# Reading an antibody interface on a DUF2442 protein

The binder, an antibody Fv, covers a surface of short helices and loops on a DUF2442 domain-containing protein from Bacteroidales, where aromatic side chains mix with acidic ones. All structures and binding effects here are computed, and none has been tested by experiment.

Target sequence: MLKVTDVEYMGDYSLLCQFSDGKKKYVNLEPLLKYPMFAELKDKSLFTQFGLDGTIFWANGADIAPEFLYDKGTDYPPIAASLACSQGDCPPVSMQGRPQCF

Starting Fv: VH: QVQLKESGPGILQPSQTLSLTCSFSGFSEFLLIMTVSWIRQPSGKGLEWLAHISPTGRKRYNPSLKSRLKISKDTSNNQVFLKITSVDTADTATYYCVQQLVDYWGQGTSVTVSS VL: DIVLTQSPGSLAVSLGQRATISCRASESVTLSTTSLLHWYQQKPGQPPKLLIYRASDRASGIPDRFSGSGSRTDFTLTINPVEADDVATYYCQQSKGYPRTFGAGTKLEIK

Here is the predicted structure of the unmutated complex.
Amino acid sequence: MLKVTDVEYMGDYSLLCQFSDGKKKYVNLEPLLKYPMFAELKDKSLFTQFGLDGTIFWANGADIAPEFLYDKGTDYPPIAASLACSQGDCPPVSMQGRPQCF
Amino acid sequence: QVQLKESGPGILQPSQTLSLTCSFSGFSEFLLIMTVSWIRQPSGKGLEWLAHISPTGRKRYNPSLKSRLKISKDTSNNQVFLKITSVDTADTATYYCVQQLVDYWGQGTSVTVSS
Amino acid sequence: DIVLTQSPGSLAVSLGQRATISCRASESVTLSTTSLLHWYQQKPGQPPKLLIYRASDRASGIPDRFSGSGSRTDFTLTINPVEADDVATYYCQQSKGYPRTFGAGTKLEIK
Repeated sequence: MLKVTDVEYMGDYSLLCQFSDGKKKYVNLEPLLKYPMFAELKDKSLFTQFGLDGTIFWANGADIAPEFLYDKGTDYPPIAASLACSQGDCPPVSMQGRPQCF
Repeated sequence: QVQLKESGPGILQPSQTLSLTCSFSGFSEFLLIMTVSWIRQPSGKGLEWLAHISPTGRKRYNPSLKSRLKISKDTSNNQVFLKITSVDTADTATYYCVQQLVDYWGQGTSVTVSS
Repeated sequence: DIVLTQSPGSLAVSLGQRATISCRASESVTLSTTSLLHWYQQKPGQPPKLLIYRASDRASGIPDRFSGSGSRTDFTLTINPVEADDVATYYCQQSKGYPRTFGAGTKLEIK
């Protein structure tokens, strides 16, 4: 059964979710804020006070099935950047931040 | 949008178990993010929240009826169920299922407990 | 349980005038800066329909003559101007605590 095992707030209405299969996905939840139950979380102080119990839940009673987060999320790190680094050409991290793979 | 329809027995006798079904039609994506509630309204009276079930199966009950209530769902058939055991005349009401994502209510099903 | 007290129980308002309906909660229904207080309209023979959520946000398709205000324990639904289609019973509802609770309702009539 798919579960959310870890969640990190990534700013605005985005979360980095780790799943029971070991994958991490970047999930932007902003599109859900058009719905009344999730619109209650437009206040970022409420949005960031999520709990974790097999999935993400909030004090107003909202929760999200892990399959939704999994299907709507994008791979993290992005596949293109991961592939570039796997080729062994990454320079040392510099003042630019992200590794620059050759 | 999701369409909701309640179904139930119409008429019961006291001590029986009331079984209600909420059937959904529409986009299945909503089932992963929507909470479904049961709310009842006796004729000419106010609204009473009974229970809800979250997308992940988290349940909450009105404590005034908690020992008599059971909510469950069958996601493969797009259905949510409510059972109320040991009914009496005070359970006579219109029963609504409510989809909490867009706050959409079914038309309601009338239940009469006659003694 | 959080008790919601609505007033008045009924009111009659002339077409084109302003209607004001009050909802008072027995304890705060505001979490952080978000008020978990909602307003519903119910016409005879129909299910309730969401008008206002989070005290002041209009639901989709609700005309701007419906407005809500308030925080913590004191909330107001305003209908201005009142139209014939507004004859209904209005309920407030809180979603801060369990059980979820409703006010007893306010009947609006045209005089």

Numbering runs sequentially along each chain. Binder residues are marked VH or VL, and unmarked residues belong to the target. Each candidate is compared with the parent sequence, the best design up to that point.

## VH CDR1 and the surface around Phe68

The first candidate combines VH Leu32 to Asn with VH Ser54 to Lys, and comes out far behind in the prediction. In the parent, VH Leu32 lies against Ala65, Glu67 and Phe68 and makes a backbone hydrogen bond with Ala65, while VH Ser54 hydrogen-bonds to Asp63. The mutant cannot be placed reliably on the target, so the effects cannot be separated.

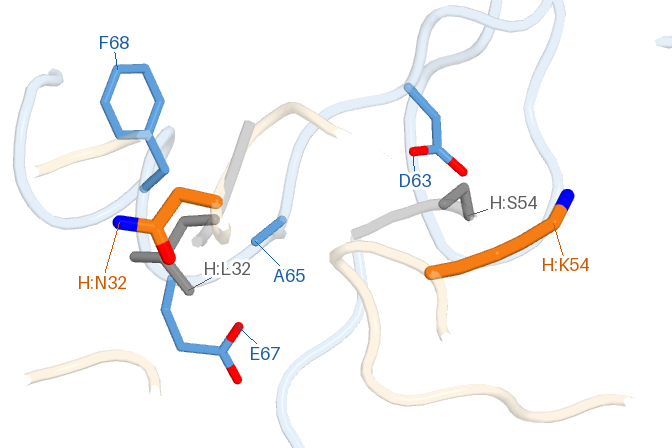
VH Leu32 to Asn and VH Ser54 to Lys near Asp63, Ala65, Glu67 and Phe68, with old side chains gray, new ones orange and target residues blue. The close-ups each come from a single predicted structure, whose polar contacts are dashed; a bond that most other predictions lack is treated as absent in the text.

VH Ile33 to Phe with VL Leu36 to Asp gives a large predicted loss, again without a dependable complex. VH Ile33 sits among Phe38, Ile64 and Phe68, where a ring may not fit. VL Leu36 rests on Glu40, which could repel an aspartate.

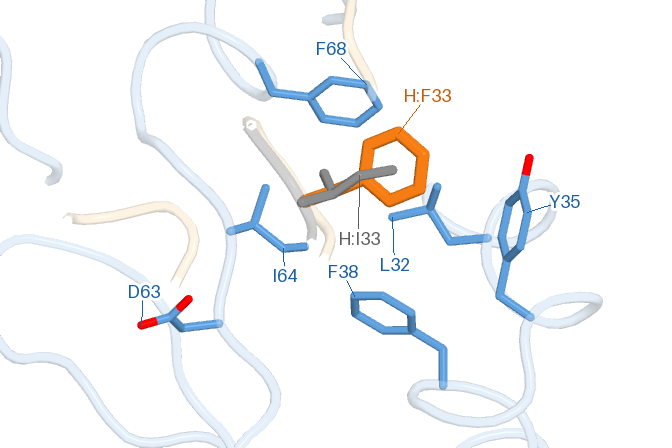
VH Ile33 to Phe beside Phe38, Ile64 and Phe68.

Pairing VH Phe30 to Thr with VH Ile33 to Tyr is strongly disfavored by the calculation, and the binding mode is uncertain. The first mutation removes a ring that lies on Tyr35. The second is another aromatic at VH 33, which suggests limited room there, though neither ring is tested alone.

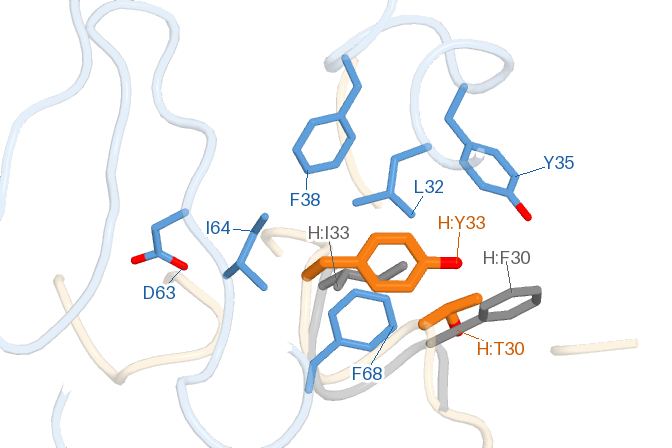
VH Ile33 to Tyr and VH Phe30 to Thr, with Tyr35, Phe38, Ile64 and Phe68.

## The CDR3 loops and their neighbors

VH Pro55 to Ala together with VH Leu101 to Val comes out ahead in the prediction. In CDR2, the proline only leans on Asp63, whereas alanine makes a backbone hydrogen bond to it, plausibly because it has the amide hydrogen that proline lacks. In CDR3, the smaller valine keeps leucine's contacts with Tyr35 and Phe38. VH Thr35 also gains a hydrogen bond to the Gly61 backbone, and VL Arg54 reaches Lys42. Either mutation may be responsible, and both enter the parent sequence.

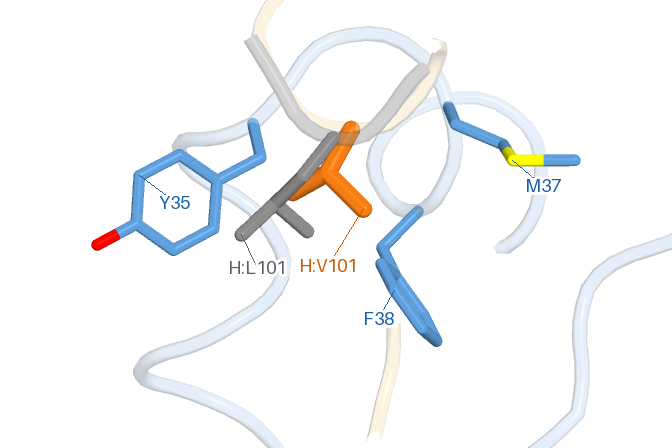
VH Leu101 to Val next to Tyr35, Met37 and Phe38.

VL Tyr98 to Phe, on its own, brings a predicted gain and is kept. The tyrosine hydrogen-bonds to the backbone of Ala59 and Gly61. Phenylalanine gives up those bonds and settles against Asn60, while VH Val101 picks up Met37. Hydrogen bonds must repay the cost of shedding water, and here a nonpolar ring may be the better trade.

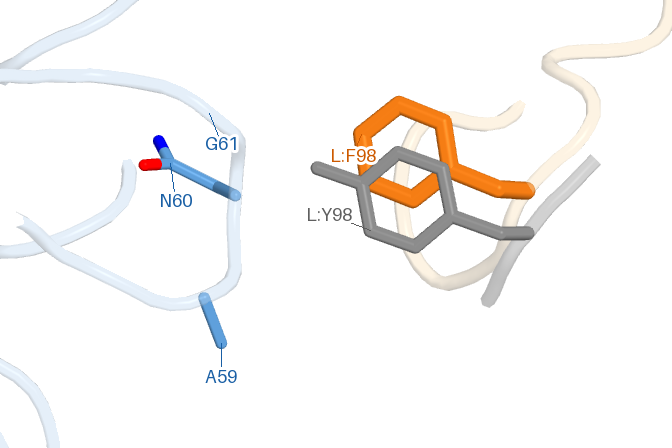
VL Tyr98 to Phe beside Ala59, Asn60 and Gly61.

## The Asp63 loop and the surrounding rim

With VH Leu32 to Val and VH Arg58 to Ala, the Fv is expected to be a much weaker binder. No trustworthy complex emerges. Alanine cannot replace the arginine's salt bridge to Asp53 or its contact with Phe57, and a beta-branched valine might strain the backbone that pairs with Ala65. Either could account for the loss.

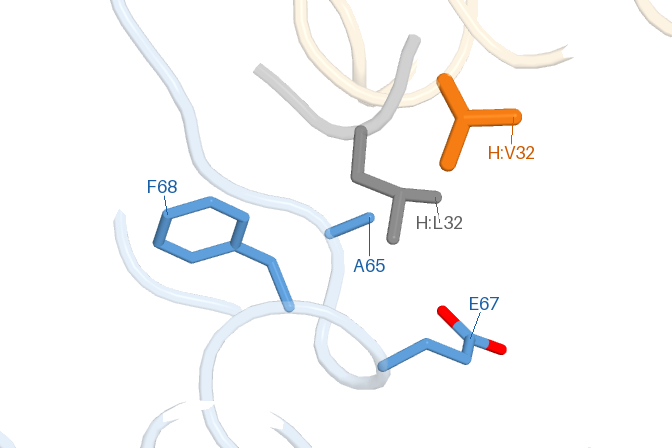
VH Leu32 to Val, overlaid on the parent's pose, with Ala65, Glu67 and Phe68.

VH Leu32 to Gly plus VH Thr35 to Val is superior by the score and becomes the parent sequence. Glycine sheds leucine's side-chain contacts but keeps the backbone bond with Ala65, so that bond may matter more than the packing. Valine stays on Met37 without threonine's bond to Gly61. VH Ile33 now also reaches the target's Leu32, while VH Val101 loses its packing on Met37. A more flexible loop might seat VH Ile33 better, but the two mutations are not tested separately.

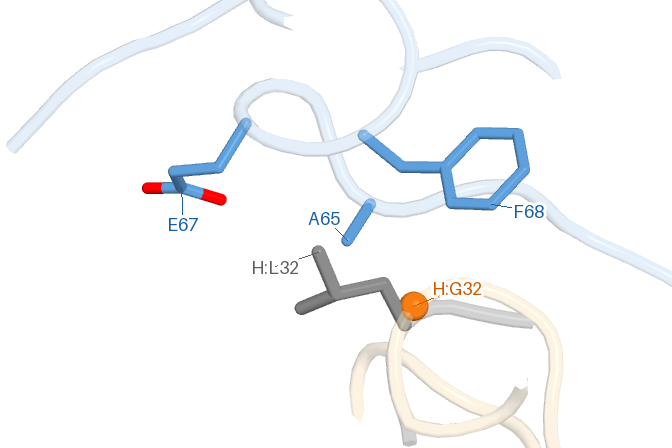
VH Leu32 to Gly near Ala65, Glu67 and Phe68.

VH Thr56 to Tyr with VL Leu36 to His leaves the prediction about level, so the parent stays. The tyrosine keeps Thr55 and the backbone bond to Asp63. It trades threonine's side-chain bond to Asp63 and packing on Asp63 and Ala65 for contacts with Gly54 and Pro66, perhaps an even exchange. Histidine rests on Glu40 as leucine does.

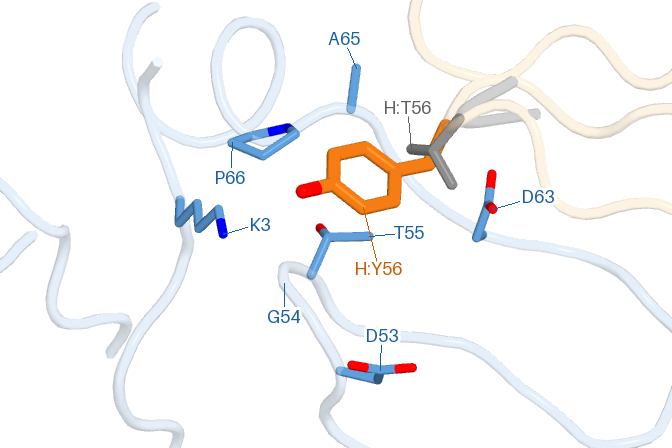
VH Thr56 to Tyr among Gly54, Thr55, Asp63, Ala65 and Pro66.

The candidate carrying VH Arg60 to Gly and VL Leu31 to Glu scores much like the parent and is set aside. The arginine only grazes Ala59, so glycine has little to lose by making no lasting contact. Glutamate still lies against Leu46, probably through its methylene groups, and VH Arg58 adds packing on Asp63.

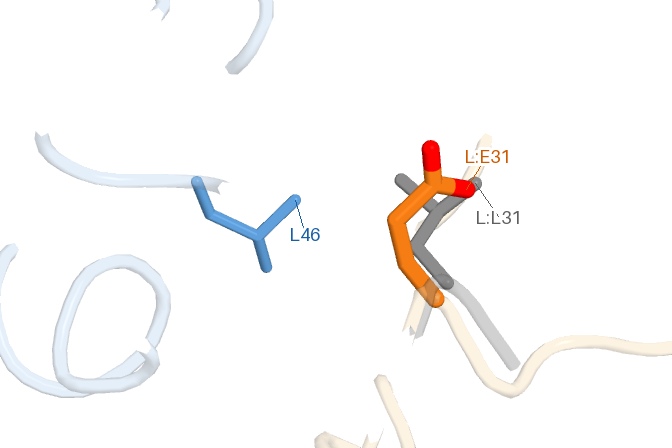
VL Leu31 to Glu beside Leu46.

## The VL framework over Pro36

VH Ser54 to Phe with VL Tyr53 to Trp is far inferior by the score, and its placement on the target is unreliable. The parent's serine bonds to Asp63, and its tyrosine covers Pro36 and Ala39. Both replacements are bulkier, and phenylalanine cannot donate that hydrogen bond, so crowding or lost polar pairing could be at work.

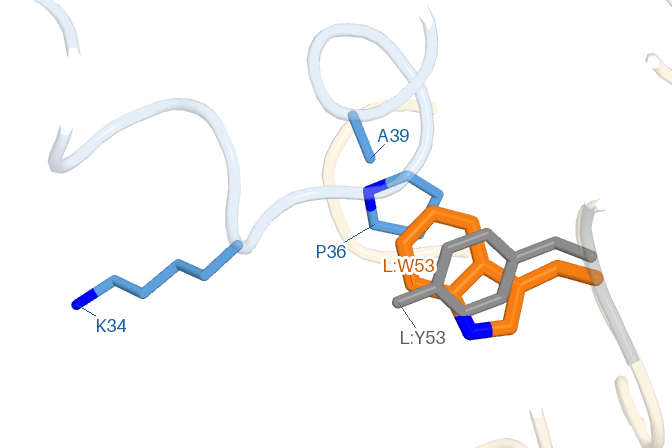
VL Tyr53 to Trp near Lys34, Pro36 and Ala39.

VH Ser54 to Lys returns alongside VL Tyr53 to Asp, and the result is a predicted loss. The lysine lies along Gly61 and Asp63 but bonds to the Gly61 backbone instead of the acid. VH Ala55 and VH Thr56 both lose their backbone bonds to Asp63, as though the long side chain displaced the loop, and VH Thr56 leaves Thr55. The aspartate hardly reaches Pro36 or Ala39. New contacts from VL Arg54 to Glu40 and VL Phe98 to Gly61 apparently do not compensate.

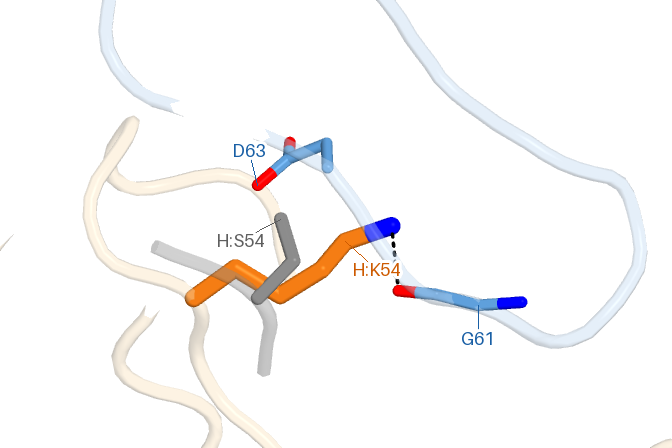
VH Ser54 to Lys beside Gly61 and Asp63.

VL Tyr53 to Met alone makes no clear difference to the calculation. Methionine holds Pro36 but not Ala39. VL Leu50 also leaves Pro36, and VL Arg54 loses its bond to the Ala39 backbone and its packing on Lys42. The contacts do not explain why this costs so little, and the mutation is not kept.

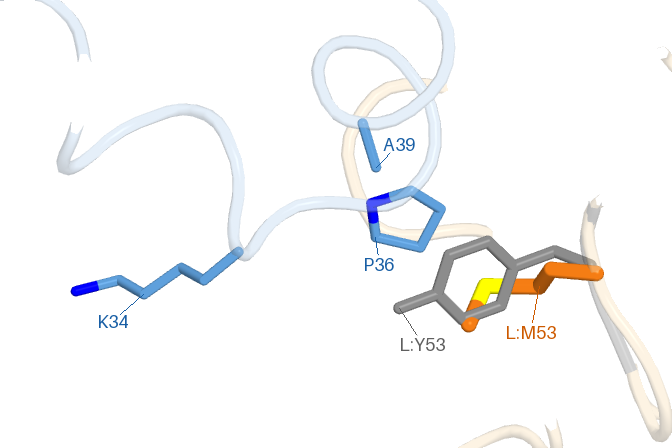
VL Tyr53 to Met with Lys34, Pro36 and Ala39.

For VL Tyr53 to Phe, predicted binding is also essentially unchanged, and tyrosine remains. The ring still covers Pro36 and Ala39, so the hydroxyl seems dispensable.

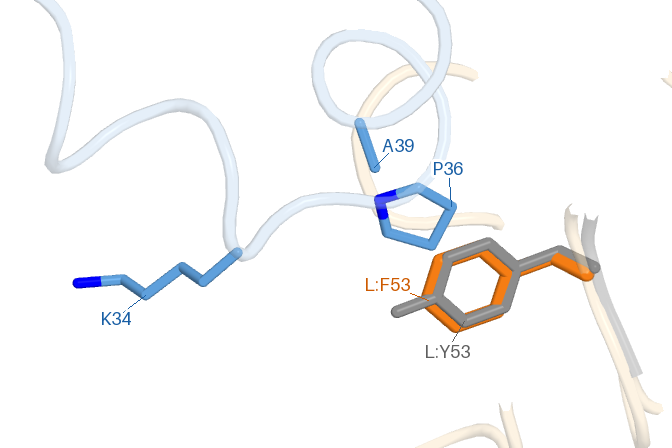
VL Tyr53 to Phe with Lys34, Pro36 and Ala39.

## VL CDR1 and Asp43

VH Phe30 to Arg with VL Thr33 to Tyr ties with the parent by the score and is not adopted. Arginine keeps the packing on Tyr35 and adds a hydrogen bond to it. Tyrosine only brushes Asp43, losing both of threonine's hydrogen bonds. These effects may cancel, or both may be small.

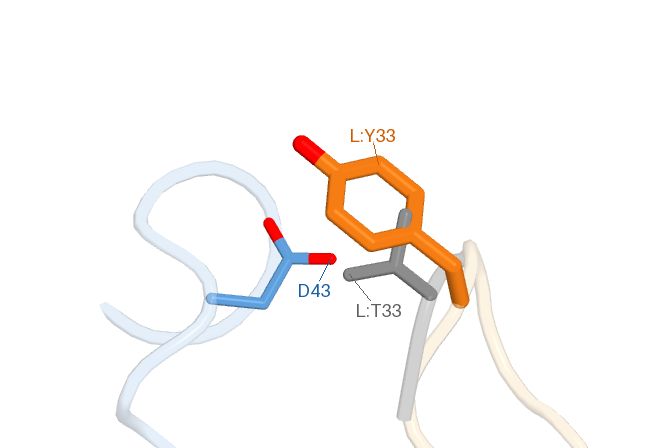
VL Thr33 to Tyr next to Asp43.

VL Thr34 to Val is neutral in the prediction, leaving the parent sequence in place. Threonine skims Glu40, Asp43 and Leu46, whereas valine sits against all three. Nonpolar contact with a largely acidic patch may be worth little.

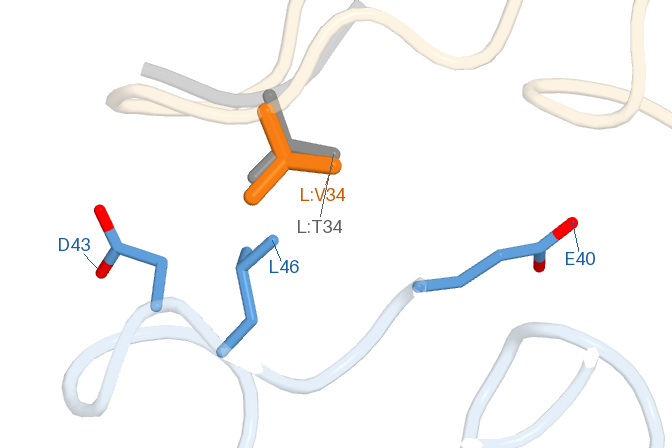
VL Thr34 to Val among Glu40, Asp43 and Leu46.

## The whole interface

The best design carries VH Leu32 to Gly, VH Thr35 to Val, VH Pro55 to Ala, VH Leu101 to Val and VL Tyr98 to Phe. It is confidently modeled and is expected to be a much stronger binder than the starting Fv.

Final Fv: VH: QVQLKESGPGILQPSQTLSLTCSFSGFSEFLGIMVVSWIRQPSGKGLEWLAHISATGRKRYNPSLKSRLKISKDTSNNQVFLKITSVDTADTATYYCVQQVVDYWGQGTSVTVSS VL: DIVLTQSPGSLAVSLGQRATISCRASESVTLSTTSLLHWYQQKPGQPPKLLIYRASDRASGIPDRFSGSGSRTDFTLTINPVEADDVATYYCQQSKGFPRTFGAGTKLEIK

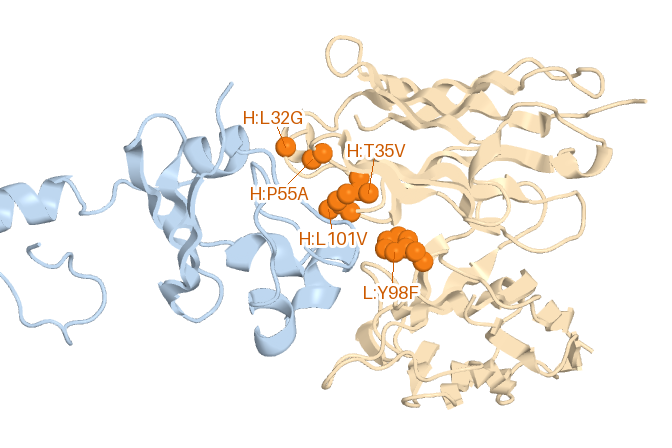
The final complex, with the target pale blue, the binder pale orange and side chains that differ from the start shown as orange spheres.

The predictions favor compact nonpolar side chains on the target's hydrophobic patch: VH Ile33 against Leu32, Phe38, Ile64 and Phe68, VH Val35 on Met37, and VH Val101 on Tyr35 and Phe38. Glycine at VH 32 suffices for backbone pairing with Ala65, and phenylalanine is preferred to tyrosine at VL 98, against Asn60.

The modeled acids take polar partners. VH Ser54, VH Ala55 and VH Thr56 surround Asp63 with hydrogen bonds, and VH Arg58 forms salt bridges with both Asp53 and Asp63. VL His38 and VL Ser95 bond to Glu40, and VL Ser32 and VL Thr33 to Asp43. Over Pro36, VL 53 accepts tyrosine, phenylalanine or methionine, while the mutations at VL 31, VL 34 and VH 60 bring no predicted benefit.

The calculations argue against aromatics at VH 33 and bulky residues at VH 54. They also cast doubt on asparagine or valine at VH 32, threonine at VH 30, alanine at VH 58, aspartate at VL 36, and aspartate or tryptophan at VL 53. All these warnings come from paired mutations, so none is established on its own.